Q: What are the two sequences?

A: The target is an LRRCT domain-containing protein from Apocrita, possibly just one domain of it: MDLSCLLPFTFRGLYYVRHLDIQESDLGTIESDAFTGISHIDNINILNNKIDFIKEFKLTNDSIVESLKFHGNHVLRAPNARDTDLQVHNISAIDNYFPCDCHIHELFDSDFVNGSIVEFRRKNYCISPLEFNGRPMSHIDFDSIARCHDNFVKDNLGSSAHMHFTIRSLLYVVTMIFYAVR

The starting antibody Fv, numbered sequentially along each chain, is: VH: QVQLVQSGAEVKETGESLNISCKVSGNSNLNYWISWVRQMPGNGLEWMGRIQLRFSILNYRPSFQGHVTISADKSTSTAYLQWRSLKASDTAMYYCARELYDPDSDIVSDFVLEIWGQGTMVTVSS VL: EIVMTQSPLTLPVTPGAPASISCRSSQSLLQPDGYTSLDWYLQKPGQSPQLLIYLVSNRYSGVPDRFSGSGSGTDFTLKISRVEAEDVGVYYCMQGFKGPDFGQGTRLEIK

A model of the two together, with the target as the first chain:
């Protein structure tokens, strides 16, 4: 079965399971509510996957999950901090590849960073822009990478040109969105 | 136990294509990087580029970008170095090397060439 | 690209004597995490290169303790406390901070 996304409620009804293992797969997008309706899972292991987008990743207190391992994943677009809520006793995120552009600061503010940001950067890597591709995050000067702005946000250096437009708060003119395919 | 076994020596003419290989044996972990290093006759070492076997993440030294293609077949744990059109200046020894990777260590390394292949001599005559 | 300059280019050494090889970078190799990606390799005659020292001072597994590395910023040193016949070959430093660049090599010879 060729699933290109983790759809909402994919794991609904999964209770009292020792391990939920998702590994070595092309997961596409992790959609909102993908993990809604689970409870009492000892370990969730998300290992060595290709993930195009993490739209939302929430494991609330109702989920009662002991451990999350998010290891070795290749993530093309990480979630904003507000779209993550990982109420899990143990979180381990190592050996993952994330975009190191202006959106990276949202990841650093997220629950994926359990404890020390220094340790998170020591254990994870960049996939973009091109100059950082494959580089350990600990080798990157993130202070030189500005946070994204709501208006006129552009991809960082080394990314392909993406024609993304946002609606300004004072203007409700629909902007044209050009595809960005890689 | 882990070995990098390279394909045999090549004698080629200018303008011919070439594909040389580097097979990783003794370990099936695909998260390792394989670098290619050139050593021209009588000269030192020159890093050319690298590939991560699982996801085919690529880095090239800019001077080699467009001159060689680095690829991998994760099902065989094999990295490749490929020329579409050889030049006499491509005459050299070519090494592959697997990068140091220890997920249990607090030490973060990058481009550390831990295990080397035996080398592939490429001779290009005009 | 960072230019890595080694000295001397040829180092004749009496067996049992100490040896010291210098490596200088054209810019600082100090990384944002406080570490420095400066490595040392040995290529013995007719062999592939082998890793000796990584991240300035960490000896690779199986490398004798007579080899040591030190330095910071732009200046680095590989020392051999007592040179043995098996140490003959070409020594290369390499920086990994801004994409790899090797030094030109230092040939260690027994005199």
């Amino acid at each position: 079965m060729d699933l290109s996304c983790l759809l909402p409620f994919t794991f609904r009804g999964l209770y009292y399971v020792r391990h939920l293992d998702i590994q070595e797969s092309d997961l596409g997008t992790i959609e909102s509510d993908a993990f809604t309706g689970i409870s009492h899972i000892d370990n969730i292991n998300i290992l060595n996957n290709k993930i195009d987008f993490i739209k939302e990743f929430k494991l609330t207190n109702d989920s009662i999950v002991e451990s999350l391992k998010f290891h070795g994943n290749h993530v093309l677009r990480a979630p904003n901090a507000r779209d993550t809520d990982l109420q899990v006793h143990n979180i381990s995120a190592i050996d993952n590849y994330f975009p190191c552009d202006c959106h990276i600061h949202e990841l650093f503010d997220s629950d994926f960073v359990n404890g020390s940001i220094v340790e998170f950067r020591r254990k994870n890597y960049c996939i973009s822009p091109l100059e950082f591709n494959g580089r350990p995050m600990s080798h990157i000067d993130f202070d030189s990478i500005a946070r994204c702005h709501d208006n006129f946000v552009k991809d960082n250096l080394g990314s392909s040109a993406h024609m993304h437009f946002t609606i300004r708060s004072l203007l409700y003119v629909v902007t044209m969105i050009f595809y960005a395919v890689r | 136990q882990v070995q990098l076994v390279q394909s045999g020596a090549e004698v080629k003419e200018t303008g011919e294509s070439l594909n040389i290989s580097c097979k990783v044996s003794g370990n099936s972990n695909l998260n390792y990087w394989i670098s290619w290093v050139r050593q021209m006759p009588g000269n030192g070492l020159e890093w050319m580029g690298r590939i991560q076997l699982r996801f085919s993440i690529l880095n090239y030294r800019p001077s080699f970008q467009g001159h060689v293609t680095i690829s991998a077949d994760k099902s065989t744990s094999t990295a490749y170095l490929q020329w579409r059109s050889l030049k006499a200046s491509d005459t050299a020894m070519y090494y592959c090397a697997r990068e140091l990777y220890d997920p249990d260590s607090d030490i973060v390394s990058d481009f550390v060439l831990e295990i080397w292949g035996q080398g592939t001599m490429v001779t290009v005559s005009s | 690209e960072i230019v890595m300059t080694q000295s001397p280019l040829t180092l004749p050494v009496t067996p049992g004597a100490p040896a010291s090889i210098s490596c200088r970078s054209s810019q600082s190799l100090l990384q944002p995490d406080g570490y420095t990606s400066l490595d040392w390799y040995l290529q013995k005659p007719g062999q592939s290169p082998q890793l000796l020292i990584y991240l300035v001072s960490n000896r690779y597994s199986g490398v004798p303790d007579r080899f040591s590395g030190s330095g910071s910023g732009t200046d680095f040193t590989l020392k051999i406390s007592r040179v043995e016949a098996e140490d003959v070959g070409v020594y290369y430093c390499m920086q990994g901070f801004k994409g790899p660049d090797f030094g030109q090599g230092t040939r260690l010879e027994i005199k």

Q: Where does it sit?

A: Mostly on loops. CDR-H2 meets target N48 to K50, H74, Y97 and N133, while CDR-H3 and the VL loops gather around target R135 to D141. Every structure and outcome here is computed, not measured.

Q: VL Q31 hydrogen-bonds to and rests against target H139, and the VL F97 backbone bonds to target R135. With Q31R and F97L, would the prediction be poorer?

A: No, better, and this becomes the working design. Both positions keep their contacts, but the pose shifts: the VH P103 backbone bonds to target K123, and VH D110 meets H139. That reseating may explain the gain, though neither replacement can be credited alone.

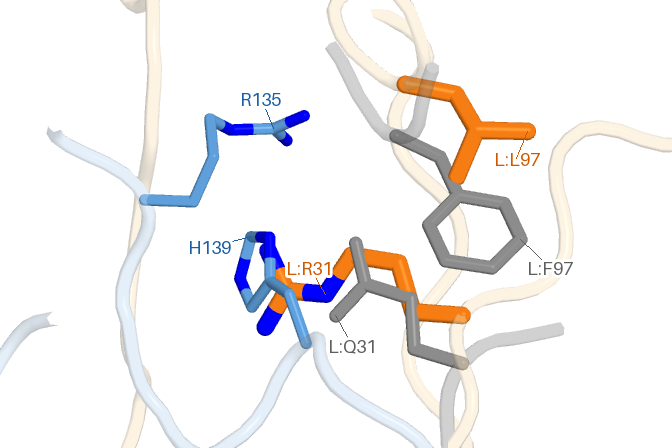
VL Q31R and F97L near target R135 and H139, with old side chains gray, new ones orange and target residues blue. In every panel, a dashed line is a polar contact in that particular model; a bond that most other predictions lack is treated as absent in the text.

Q: VH R54 lies against target N48, and VH D104 grazes target K123. Is looser binding expected after R54Q and D104Y?

A: Yes, far looser, with no reliable pose. Both replacements remove a charge and one adds a bulky ring, but the cause is unresolved.

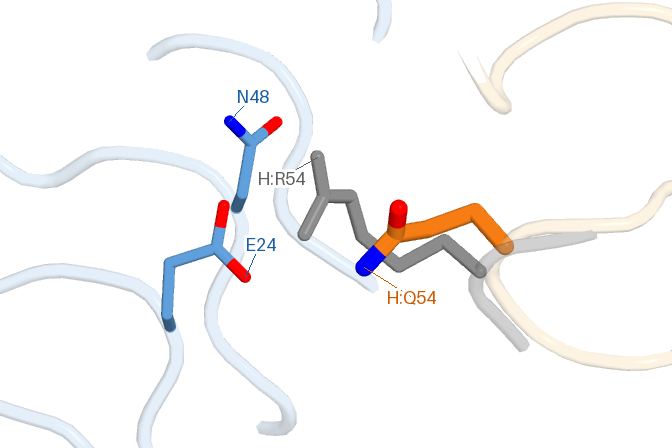
VH R54Q with target E24 and N48.

Q: VH I57 rests on target H74 and Y97, and VH V108 on target R122 and P136. Are I57L and V108P predicted to be favourable?

A: No, strongly unfavourable. L57 keeps its partners and adds target I127, but P108 only brushes R122, S138 and H139. Lost packing in CDR-H3 is the likelier culprit.

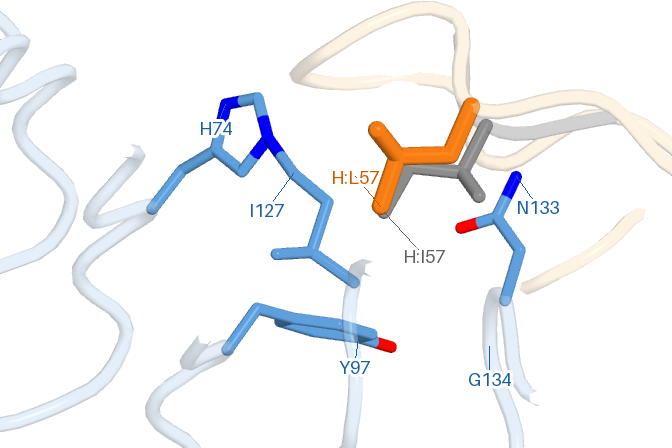
VH I57L among target H74, Y97, I127, N133 and G134.

Q: Suppose VH V108P alone replaces that valine against R122 and P136. Would the modelled binder be poorer?

A: Yes, much poorer, so this replacement suffices to do the damage. P108 retains R122 but loses P136. Proline restricts the backbone and probably cannot fill the space as branched valine does.

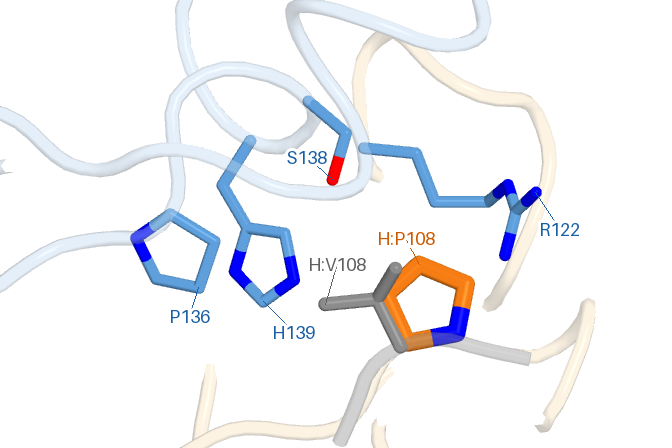
VH V108P with target R122, P136, S138 and H139.

Q: VH W33 hydrogen-bonds to target Y97 and lies against it and G134; VL G96 hardly reaches R135. Will predicted binding weaken after W33F and G96W?

A: No, it stays about equal, and the working design stands. F33, smaller and lacking a hydrogen-bond donor, largely loses contact. W96 bonds to R135 through its backbone and leans on H139, which VH V108 now reaches too. Losses and gains may cancel.

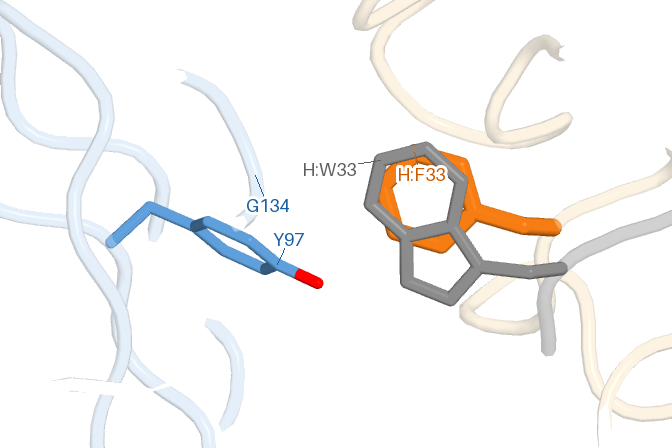
VH W33F beside target Y97 and G134.

Q: VH F111 lies against target R135. Is F111Y favourable in the predictions?

A: It is neutral and not kept. Tyrosine makes the same contact, suggesting that the ring is what suits the arginine. A new salt bridge from VH R54 to target E24 brings no evident benefit.

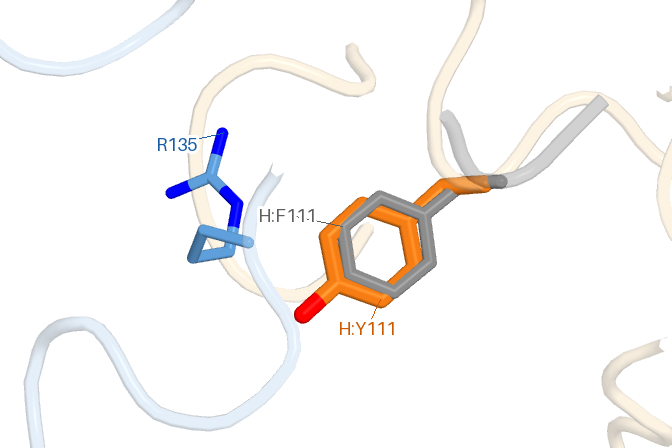
VH F111Y beside target R135.

Q: VH I57 touches H74 and Y97, and the VL L97 backbone bonds to R135. Would I57L with L97F make a poorer predicted binder?

A: Yes, plainly poorer. L57 again adds I127 and F97 keeps the backbone bond, while VH D106 loses its backbone bond to target R122. The local contacts don't explain the decline, and either replacement could be responsible.

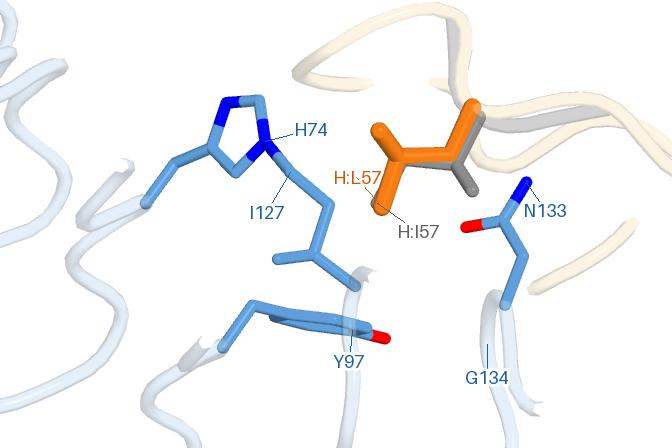
VH I57L with target H74, Y97, I127, N133 and G134.

Q: VH D106 touches and backbone-bonds to R122 but sits near the like-charged target E119. VH V108 rests on R122 and P136. Is looser binding expected after D106Q and V108H?

A: Yes, much looser. H108 keeps both partners and adds hydrogen bonds to target S138 and the R122 backbone. However, Q106 scarcely reaches R122, and the P103–K123 and I57–H74 contacts vanish. The pair may displace CDR-H3 at a cost the new bonds cannot repay.

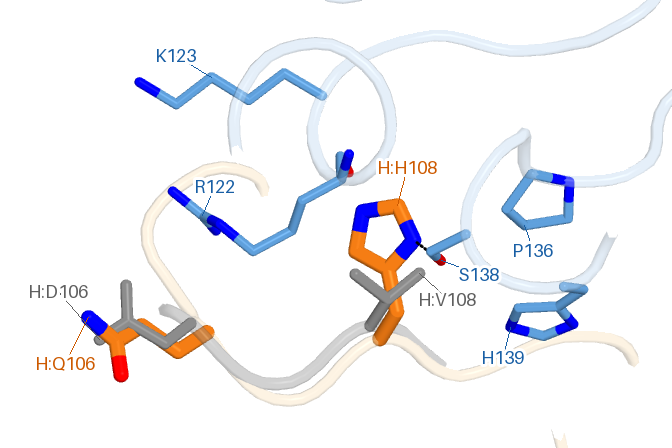
VH V108H and D106Q near target R122, K123, P136, S138 and H139.

Q: VH Y101 touches and hydrogen-bonds to target D95, and VH I57 sits on H74 and Y97. Are Y101I and I57H predicted to help?

A: No, they are very unfavourable, leaving no dependable pose. Isoleucine has no hydroxyl to offer D95, and histidine makes a hydrophobic contact more polar; either might matter.

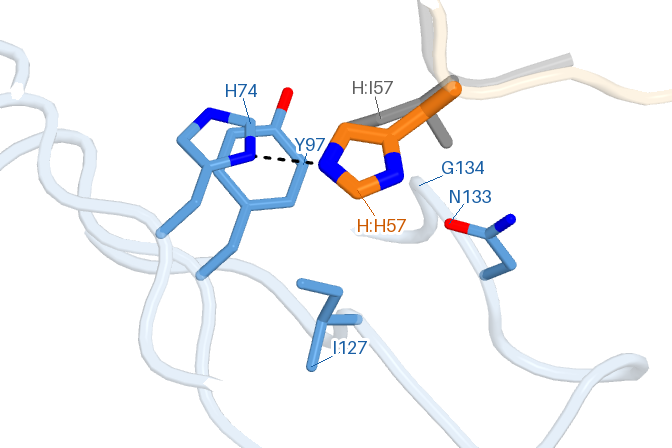
VH I57H among target H74, Y97, I127, N133 and G134.

Q: VH N59 hydrogen-bonds to the backbone of target N133. With N59S, would the prediction be poorer?

A: Yes, poorer. S59 makes no lasting target contact, and VL D33 loses its hydrogen bond to S138. Serine is probably too short to bridge the gap that asparagine spans.

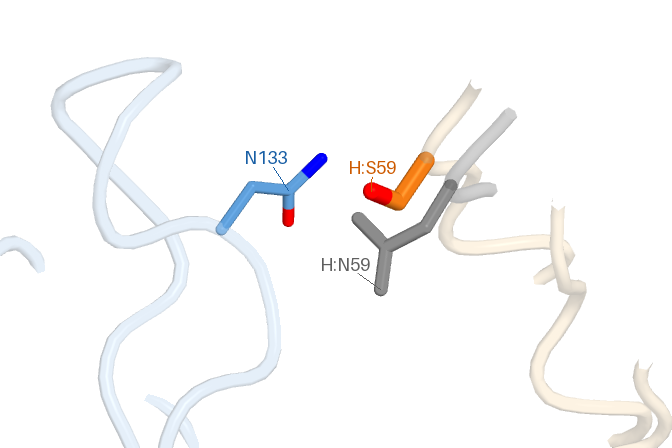
VH N59S beside target N133.

Q: VH F111 rests on R135, and the VL L97 backbone bonds to it. Will modelled binding loosen after F111G and L97F?

A: Yes, greatly, and no trustworthy pose emerges. Since F97 allows a pose in other candidates, suspicion falls on glycine stripping away the ring beside R135, though that replacement is not isolated.

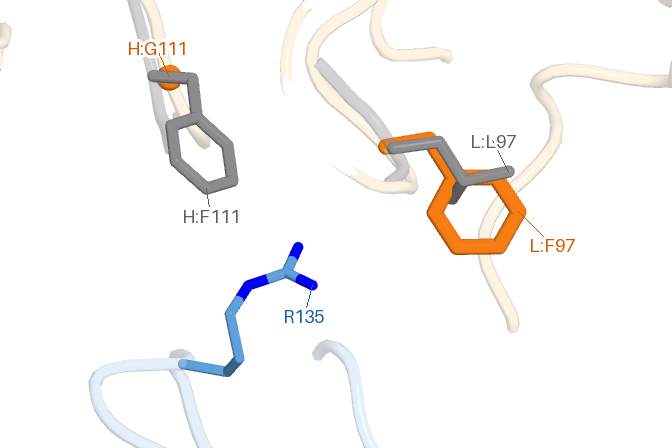
VL L97F and VH F111G near target R135, with the variant laid onto the earlier design's pose.

Q: VL R31 touches and hydrogen-bonds to H139. Is R31Y favourable in the predictions?

A: Yes, highly favourable, and it becomes the working design. Y31 lies against H139 without the hydrogen bond. VH V108 now touches H139 and bonds to it through its backbone, while VH D110 moves from H139 to pack against R135. Those shifts also accompany the neutral W33F and G96W pair, so they may not be the whole explanation. A neutral aromatic ring plausibly suits histidine better than a flexible cation near R135 does.

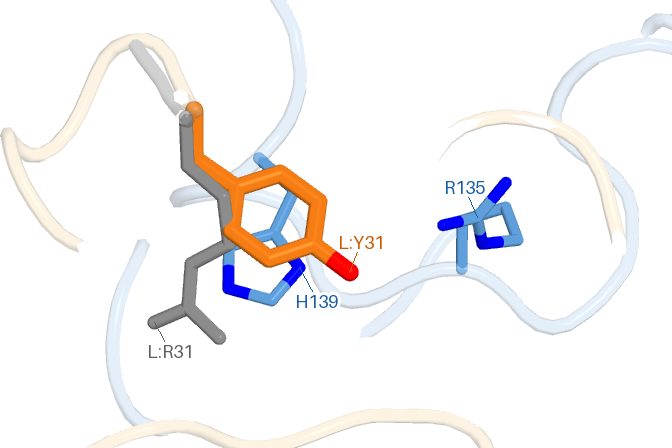
VL R31Y with target R135 and H139.

Q: VH R50 sits near the like-charged R135, and VL P32 rests on target H139, I140 and D141. Would R50S and P32S give a poorer predicted binder?

A: Yes, far poorer, with no credible pose. Any relief of repulsion may be outweighed by losing proline's packing and rigidity, or by an unseen role of R50.

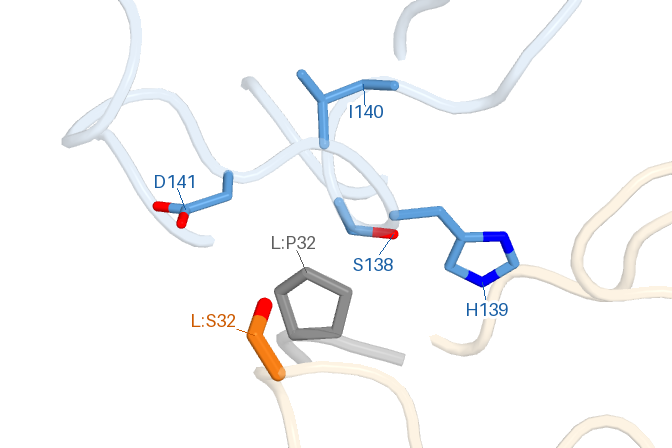
VL P32S near target S138, H139, I140 and D141, with the variant laid onto the earlier design's pose.

Q: The VH P103 backbone bonds to K123, and VL D33 touches and hydrogen-bonds to S138. Is looser binding expected after P103L and D33Y?

A: Yes, far looser, again without a reliable pose. Leucine may relax the loop's shape, or tyrosine may crowd S138; the two cannot be separated.

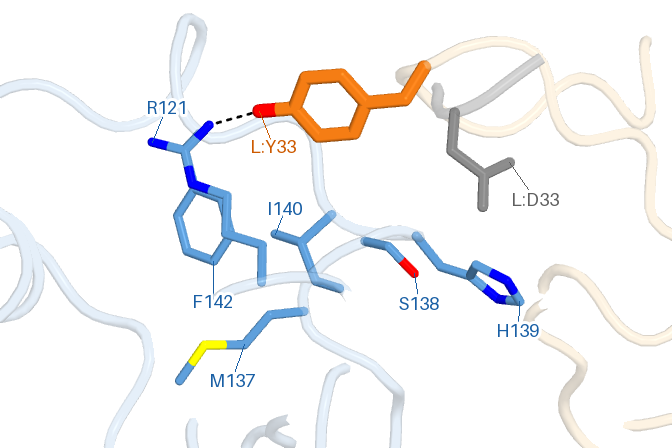
VL D33Y among target R121, M137, S138, H139, I140 and F142.

Q: Which design is best overall?

A: The one carrying VL Q31Y and F97L relative to the start. It is predicted to bind far better, with a confidently modelled interface: VH: QVQLVQSGAEVKETGESLNISCKVSGNSNLNYWISWVRQMPGNGLEWMGRIQLRFSILNYRPSFQGHVTISADKSTSTAYLQWRSLKASDTAMYYCARELYDPDSDIVSDFVLEIWGQGTMVTVSS VL: EIVMTQSPLTLPVTPGAPASISCRSSQSLLYPDGYTSLDWYLQKPGQSPQLLIYLVSNRYSGVPDRFSGSGSGTDFTLKISRVEAEDVGVYYCMQGLKGPDFGQGTRLEIK

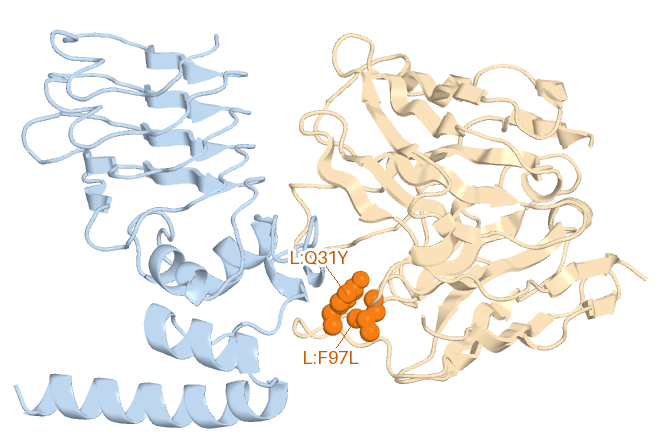
The final complex, with the target pale blue, the binder pale orange and side chains differing from the start as orange spheres.

Q: What does this target want from a binder?

A: The predictions favor enclosing target R135 and H139. For H139, that means tyrosine at VL 31, with VL P32 and a compact valine at VH 108 nearby. R135 takes a salt bridge from VH D110, backbone bonds from VL 96 and 97, and a ring at VH 111, either phenylalanine or tyrosine. VH N59 supplies the reach to the N133 backbone.

The best design also keeps VH W33, F55 and I57 against the patch around target H74 and Y97, VH Y101 bonded to D95, and VL D33 bonded to S138, though their individual worth is unsettled.

The predictions argue most directly against proline at VH 108 and serine at VH 59. With less certainty, because the replacements come in pairs, they also discourage removing the VH 111 ring, swapping VH I57, or losing the prolines at VL 32 and VH 103. Extra hydrogen bonds alone do not ensure a better prediction.